Client: The target is the Immunity protein 40 domain-containing protein from Deminuibacter soli.

Target sequence: MQLMNFYAARIPILGGDIYECTNNVMSSNYDNWYCDKLPGEATDEFLNRSIMKSKNYIEAYQNKDPDKIFFVLVPAI

Starting antibody Fv: VH: QVQLQQSGPELVRPGASVKISCKASGYASSYLFINWVKQRPGQGLEWIGWILTYNGQTKYNEKFKGKATLTVDKSSSTAFMQLSSLTSEDSAVYFCATLGFNALLYWGQGTTVTVSS VL: DIVMTQAAFSNPVTLGTSASISCRSSKSSKSSKSSRILYWYLQRPGQSPQLLIYRLSRRLSGVPDRFSGSGSGTDFALRISRVEAEDVGVYYCGQDLDLSATFGTGTKLELK

Computed backbone of the complex, before any changes:
């Protein structure tokens, strides 16, 4: 899964965008999540927290039934 | 680290076509919306369109339909823009940028296209 | 058809003082998730644009807190407190509607 690739590369996730695919056409529904680095947070702490927040958001969102929901991660630099 | 690397400057004749590239590196995702933006010297930014690396879907600013053609090589995460029937009005810097938070988040360095007679 | 209008120049500012850059959108949707899709970019001379503010008022990670975005309806502003020399450049507002980007006309920020 994409999250594990970012974790392995040590790339924190700033958040993500949600897209819907209807009749093979992608569109934005303008939902997103974000994860800002906290004051004093170590780089490894931010990495782990951002990955976990992204995982939790995606898992909770899937309860909403669209078969054609796509999550696009926004990586940190 | 996420980077968008664009191809080098192009000097071309009126009536010709040019194809420029934008390679995304440091992404671990096949879902990149690669946008293209035109900026003429001393002018503002004009959105041309985007291509989704996942499936090659495109969307164009109506102004650029027939002028710009967007394609992608999914395996290398490289987007291409071909500009056809070049005129002096096509002389500009062309940027690629990825979409994030519904905005143009990460930008390439720009490719200068000069159309000279 | 969305048009975003900015004054071509701000009033020149003194280092350490505040500046405000305005953006006016032609009529578009509001009062929903989509109505908050307004952005601010800075383009320094010879550089690519860089995103500063997304979703009306959120600063991108690494953008100083002296930048703040605000507005509603068709009228939006970027405020820059304690202007520094590196803030010089052209500021573009932007809006996305149904995955179609539109840029404002750009406002050049200059120092006295």

Consultant: All structures and binding effects here come from computation, with no measurement behind them.

Client: Numbering each chain sequentially, with H: for heavy and L: for light, what do H:p.Ala28Met and H:p.Phe101Lys do together?

Consultant: They are predicted to weaken binding greatly, leaving no reliable bound structure. In the starting design, our template, H:Ala28 in CDR-H1 touches target Asn5 and Phe6. H:Phe101 in CDR-H3 lies against target Leu14, Gly15, Tyr34 and Val74. A charged lysine probably suits that largely nonpolar patch poorly, though the methionine may contribute.

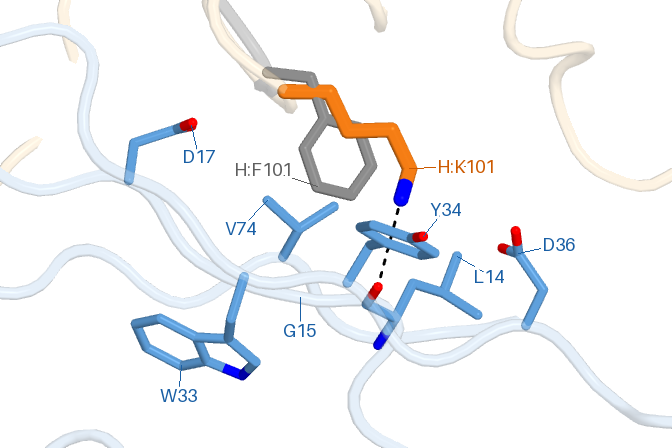
H:p.Phe101Lys, with the old side chain gray, the new one orange, and target residues including Leu14, Tyr34 and Val74 blue. In every panel, a dashed line is a polar contact in that particular model; the text counts only contacts that most of the models share.

Client: What about H:p.Ala28Ile with H:p.Gln57Asn?

Consultant: The pair is predicted to be tolerated, with no clear gain, so the template stays. H:Ile28 keeps target Asn5 and Phe6 and reaches Ile11, suggesting room for a larger nonpolar group. In CDR-H2, either amide at H:57 only grazes the target around Asn24 and Met26.

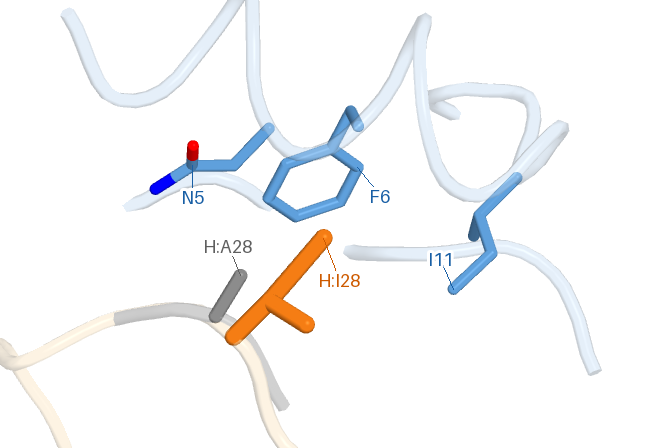
H:p.Ala28Ile beside target Asn5, Phe6 and Ile11.

Client: And H:p.Phe101Leu with H:p.Asn102Asp, both in CDR-H3?

Consultant: That design comes out behind in the prediction. H:Leu101 keeps the backbone hydrogen bond to target Asp17, but of the ring's packing partners only Val74 remains. H:Asp102 trades contacts with target Ser28 and Tyr30 for a hydrogen bond to Asn32, and puts its negative charge near Asp17. Lost packing and repulsion are both plausible costs.

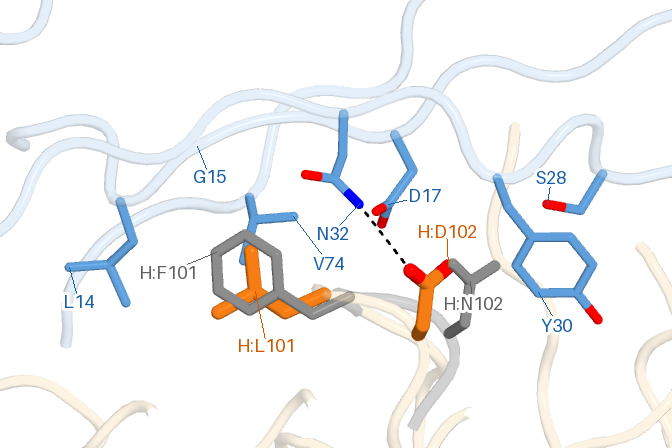
H:p.Phe101Leu and H:p.Asn102Asp among target Leu14, Asp17, Ser28, Tyr30, Asn32 and Val74.

Client: How does H:p.Asn102Thr fare alongside L:p.Tyr54Gly?

Consultant: It is far inferior by the score, and the complex cannot be placed with confidence. Threonine is shorter and branched, so it may miss the hydrogen bond from H:Asn102 to target Ser28. Framework residue L:Tyr54 only brushes target Tyr34, but losing its ring could unsettle neighboring loops. Either swap could be responsible.

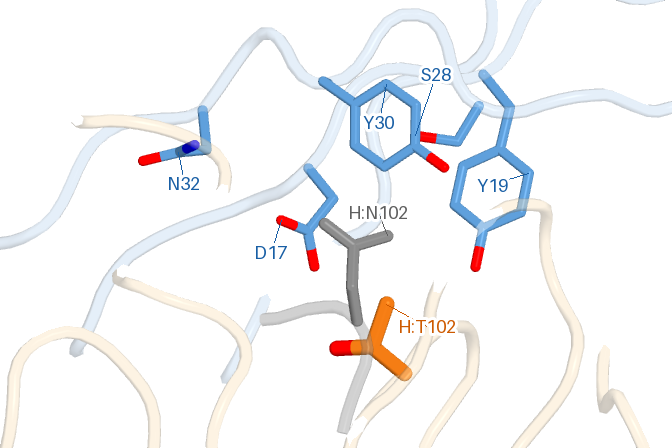
H:p.Asn102Thr near target Asp17, Ser28 and Tyr30.

Client: What happens with H:p.Tyr54Thr and L:p.Ile37Leu?

Consultant: Predicted binding is about unchanged, and neither is kept. In CDR-L1, leucine rests on target Tyr30 as isoleucine does. In CDR-H2, threonine gives up the tyrosine's contact with target Phe70, which H:Tyr31 also loses. New CDR-H1 contacts with target Asn5, Val72 and Pro75 may compensate.

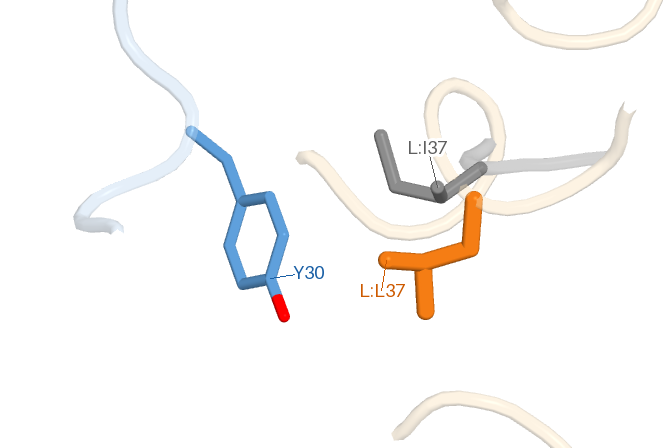
L:p.Ile37Leu next to target Tyr30.

Client: Suppose the step combines H:p.Gln57Asn and H:p.Leu105Val.

Consultant: The prediction has it level with the template, which stays. Both side chains become shorter where they hardly meet the target: H:57 near Asn24, and H:105 in CDR-H3 near Val74. There seems to be little to lose at either site.

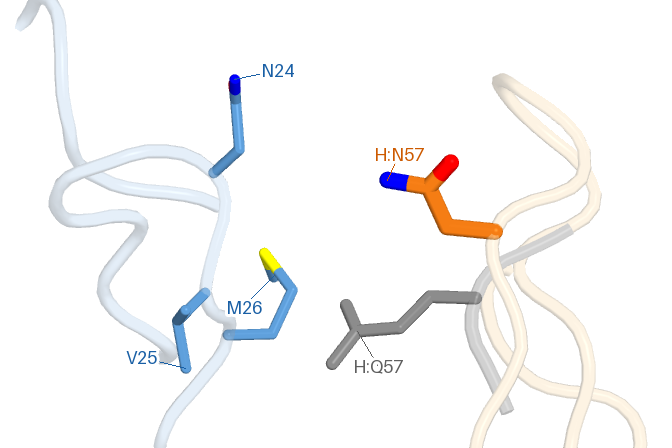
H:p.Gln57Asn near target Asn24, Val25 and Met26.

Client: What does H:p.Ala28Pro do alone?

Consultant: It is predicted to strengthen binding, and becomes the template. H:Pro28 keeps target Asn5 and Phe6, adds Ile11, and shows a backbone hydrogen bond to Asn5. Its neighbor H:Tyr27 gains a hydrogen bond to the backbone of target Leu73, although H:Asn102 loses its bond to Ser28. Proline restricts the backbone, so it may hold CDR-H1 in a shape that fits the target's helix.

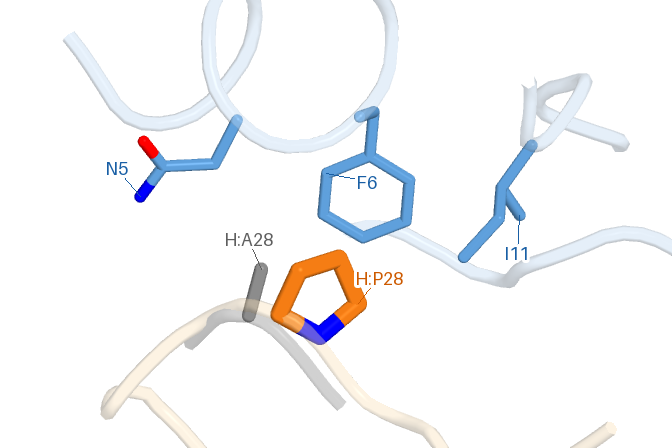
H:p.Ala28Pro against target Asn5, Phe6 and Ile11.

Client: And H:p.Pro28Ile on that template?

Consultant: Isoleucine is inferior by the score, so proline stays. Packing on target Asn5 and Phe6 survives, but the backbone hydrogen bond and the Ile11 contact go. With isoleucine also giving no gain in its earlier pairing, loop shape seems to matter more here than nonpolar bulk.

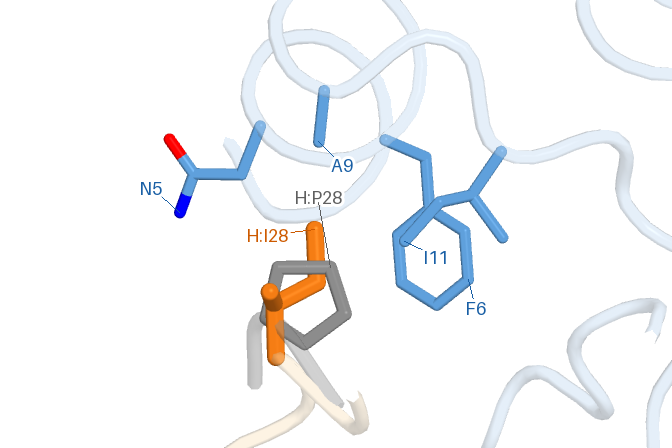
H:p.Pro28Ile with target Asn5, Phe6, Ala9 and Ile11.

Client: How about H:p.Gly100Ile with L:p.Asp96Val?

Consultant: Together they are predicted to be damaging. In CDR-H3, isoleucine packs against target Val74, which glycine only skims. However, L:96 in CDR-L3 loses its backbone hydrogen bond to target Tyr30, and both H:Val2 and H:Tyr106 lose interactions with Pro75. Filling one gap may shift the binder at the expense of other contacts.

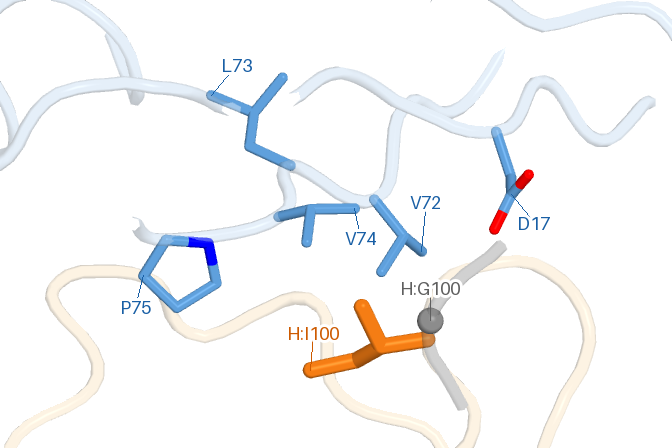
H:p.Gly100Ile near target Asp17, Val74 and Pro75.

Client: What comes of H:p.Ser29Asn with H:p.Gln57Asn?

Consultant: This pair comes out ahead in the prediction, and both swaps enter the template. H:Ser29 hydrogen-bonds to target Gln2, whereas the longer asparagine packs on Phe6 and bonds to the backbone of Leu73. H:Ser30 picks up Gln2 through its own backbone. Meanwhile, H:57 loses the hydrogen bond to target Asn24 and the Met26 packing that glutamine makes in the proline template. That points toward H:Asn29 as the useful swap, but no variant isolates it.

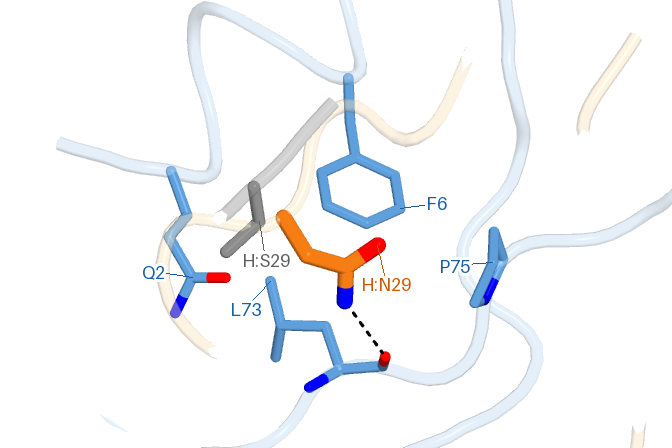
H:p.Ser29Asn among target Gln2, Phe6, Leu73 and Pro75.

Client: Staying in CDR-H1, what of H:p.Asn29Phe with H:p.Tyr31Asn?

Consultant: A large loss of binding is predicted. H:Phe29 finds no lasting contact, and its ring cannot supply asparagine's hydrogen bond to target Leu73. H:Asn31 bonds to target Gln2 but lacks the tyrosine's packing on Phe70. H:Pro28 and H:Ser30 lose contacts too, suggesting that the loop as a whole fits less well.

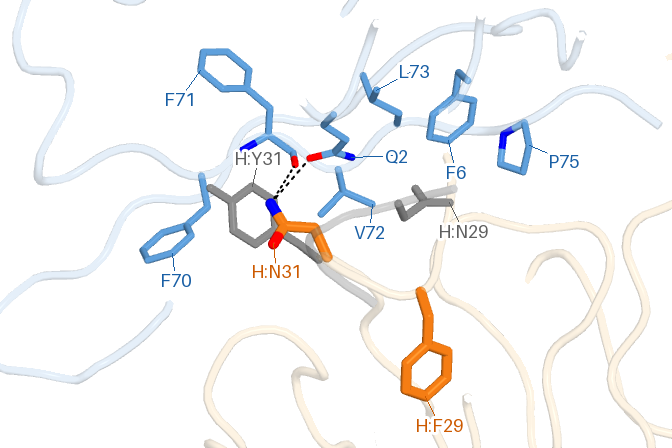
H:p.Tyr31Asn and H:p.Asn29Phe near target Gln2, Phe6, Phe70 and Leu73.

Client: And H:p.Leu52Lys with L:p.Arg58Ser?

Consultant: They come out far behind in the prediction, without a dependable binding orientation. H:Leu52 in CDR-H2 sits at the edge of target Met26 and Phe70, an unpromising place for a charge. L:Arg58 in CDR-L2 lies on target Tyr34 and forms a salt bridge with Asp36, which serine cannot reproduce. The two likely costs cannot be separated.

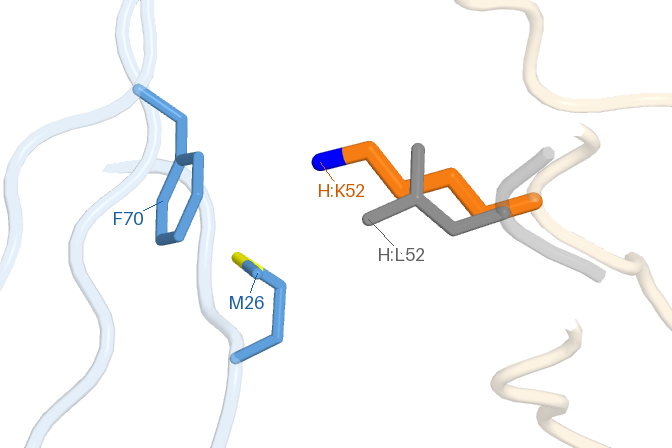
H:p.Leu52Lys beside target Met26 and Phe70.

Client: What if H:p.Asn29Phe is paired with L:p.Leu99Met?

Consultant: The combination is predicted to weaken binding. In CDR-L3, methionine keeps leucine's contacts with target Tyr19, Met26 and Ser27, and adds Ser28. H:Phe29 again gives up target Phe6 and Leu73, and H:Ser30 again loses its bond to Gln2. The repetition makes phenylalanine the likelier cause.

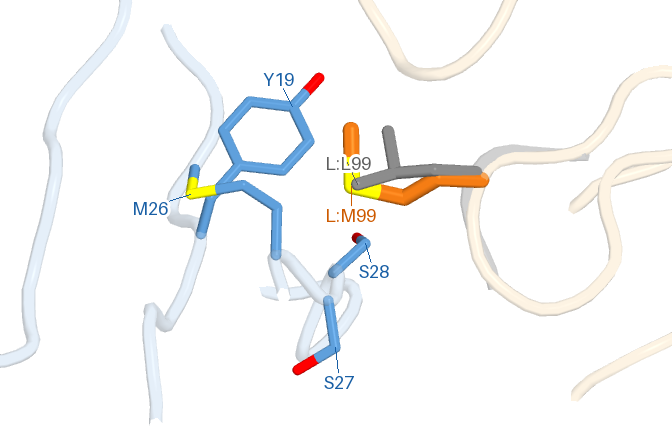
L:p.Leu99Met with target Tyr19, Met26, Ser27 and Ser28.

Client: How do H:p.Leu52Phe and L:p.Leu60Phe compare with the template?

Consultant: They are predicted to be advantageous, and both carry forward. H:Phe52 packs against target Met26 and Phe70, which leucine scarcely reaches. In CDR-L2, L:Phe60 meets target Leu14, where leucine has no stable contact. H:Tyr31 also gains packing on target Val72 and a hydrogen bond to the Phe71 backbone. Both larger rings seem to cover available nonpolar surface, though their shares of the gain are unknown.

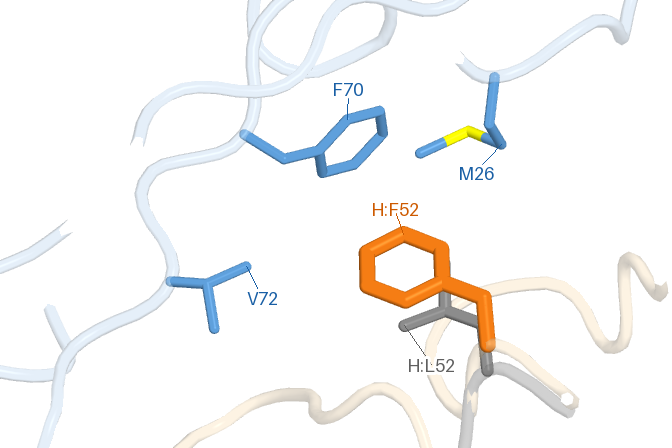
H:p.Leu52Phe against target Met26, Phe70 and Val72.

Client: What about H:p.Tyr27Phe by itself?

Consultant: It is predicted to be tolerated, with no real change, so the template keeps tyrosine. Either ring rests on target Pro75, suggesting that the hydroxyl adds little at this CDR-H1 position.

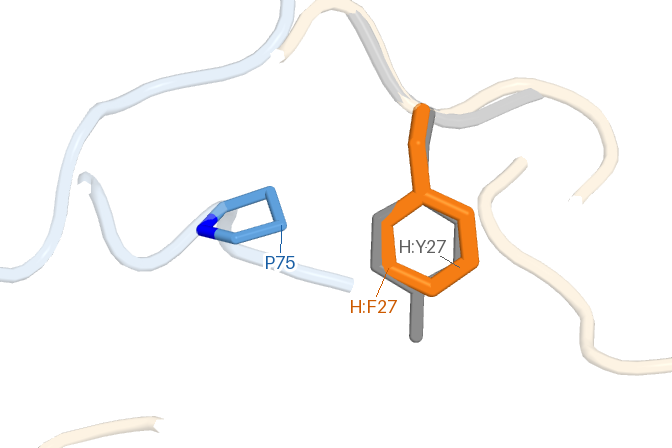
H:p.Tyr27Phe beside target Pro75.

Client: And H:p.Tyr31Val with L:p.Leu99Tyr?

Consultant: By the score, that is inferior to the template. H:Tyr31 packs along target Phe70, Phe71 and Val72 and hydrogen-bonds to Gln2 and Phe71, while the short valine only touches Gln2. L:Tyr99 gains a hydrogen bond to the backbone of target Ser28 but leaves Tyr19 and Met26. Both swaps surrender nonpolar packing, which probably outweighs the new bond.

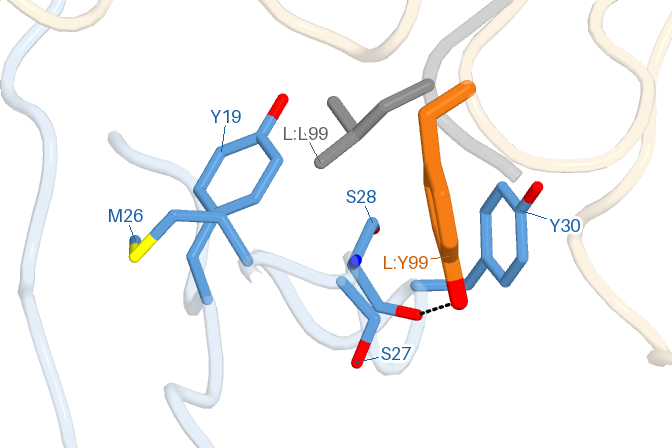
L:p.Leu99Tyr near target Tyr19, Met26, Ser27, Ser28 and Tyr30.

Client: Which design is best overall?

Consultant: The one carrying H:p.Ala28Pro, H:p.Ser29Asn, H:p.Leu52Phe, H:p.Gln57Asn and L:p.Leu60Phe. It is far superior to the start by the score, and its interface is predicted with confidence.

Its sequence is: VH: QVQLQQSGPELVRPGASVKISCKASGYPNSYLFINWVKQRPGQGLEWIGWIFTYNGNTKYNEKFKGKATLTVDKSSSTAFMQLSSLTSEDSAVYFCATLGFNALLYWGQGTTVTVSS VL: DIVMTQAAFSNPVTLGTSASISCRSSKSSKSSKSSRILYWYLQRPGQSPQLLIYRLSRRFSGVPDRFSGSGSGTDFALRISRVEAEDVGVYYCGQDLDLSATFGTGTKLELK

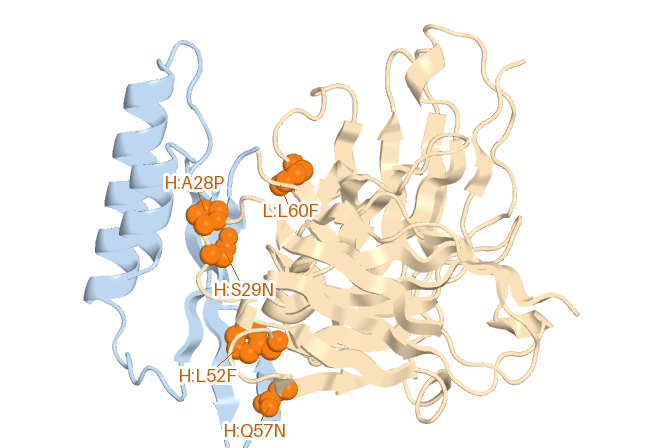
The whole final complex, with the target pale blue, the binder pale orange, and side chains that differ from the start as orange spheres.

Client: So what does this target want from a binder?

Consultant: The predictions favor a well-shaped CDR-H1, with proline at H:28 against target Asn5, Phe6 and Ile11, and a small amide at H:29 that reaches the Leu73 backbone. Proline is the only gain isolated by a single swap, so the other preferences are less certain.

They also favor aromatic rings on the target's nonpolar strands: H:Tyr31 along Phe70 to Val72, H:Phe52 on Met26 and Phe70, H:Phe101 over Leu14, Tyr34 and Val74, and L:Phe60 on Leu14. Either tyrosine or phenylalanine serves at H:27, and leucine suits L:99 against target Tyr19 and Met26.

Around the target's acidic residues, the favored design keeps H:Asn102 neutral and forms salt bridges from L:Lys33 to Asp31, L:Arg55 to Asp17 and L:Arg58 to Asp36.

Going by the paired swaps, the predictions disfavor lysine at H:52 or H:101, aspartate or threonine at H:102, phenylalanine at H:29 and isoleucine at H:100. They likewise count against shrinking H:Tyr31, H:Phe101, L:Tyr54 or L:Arg58.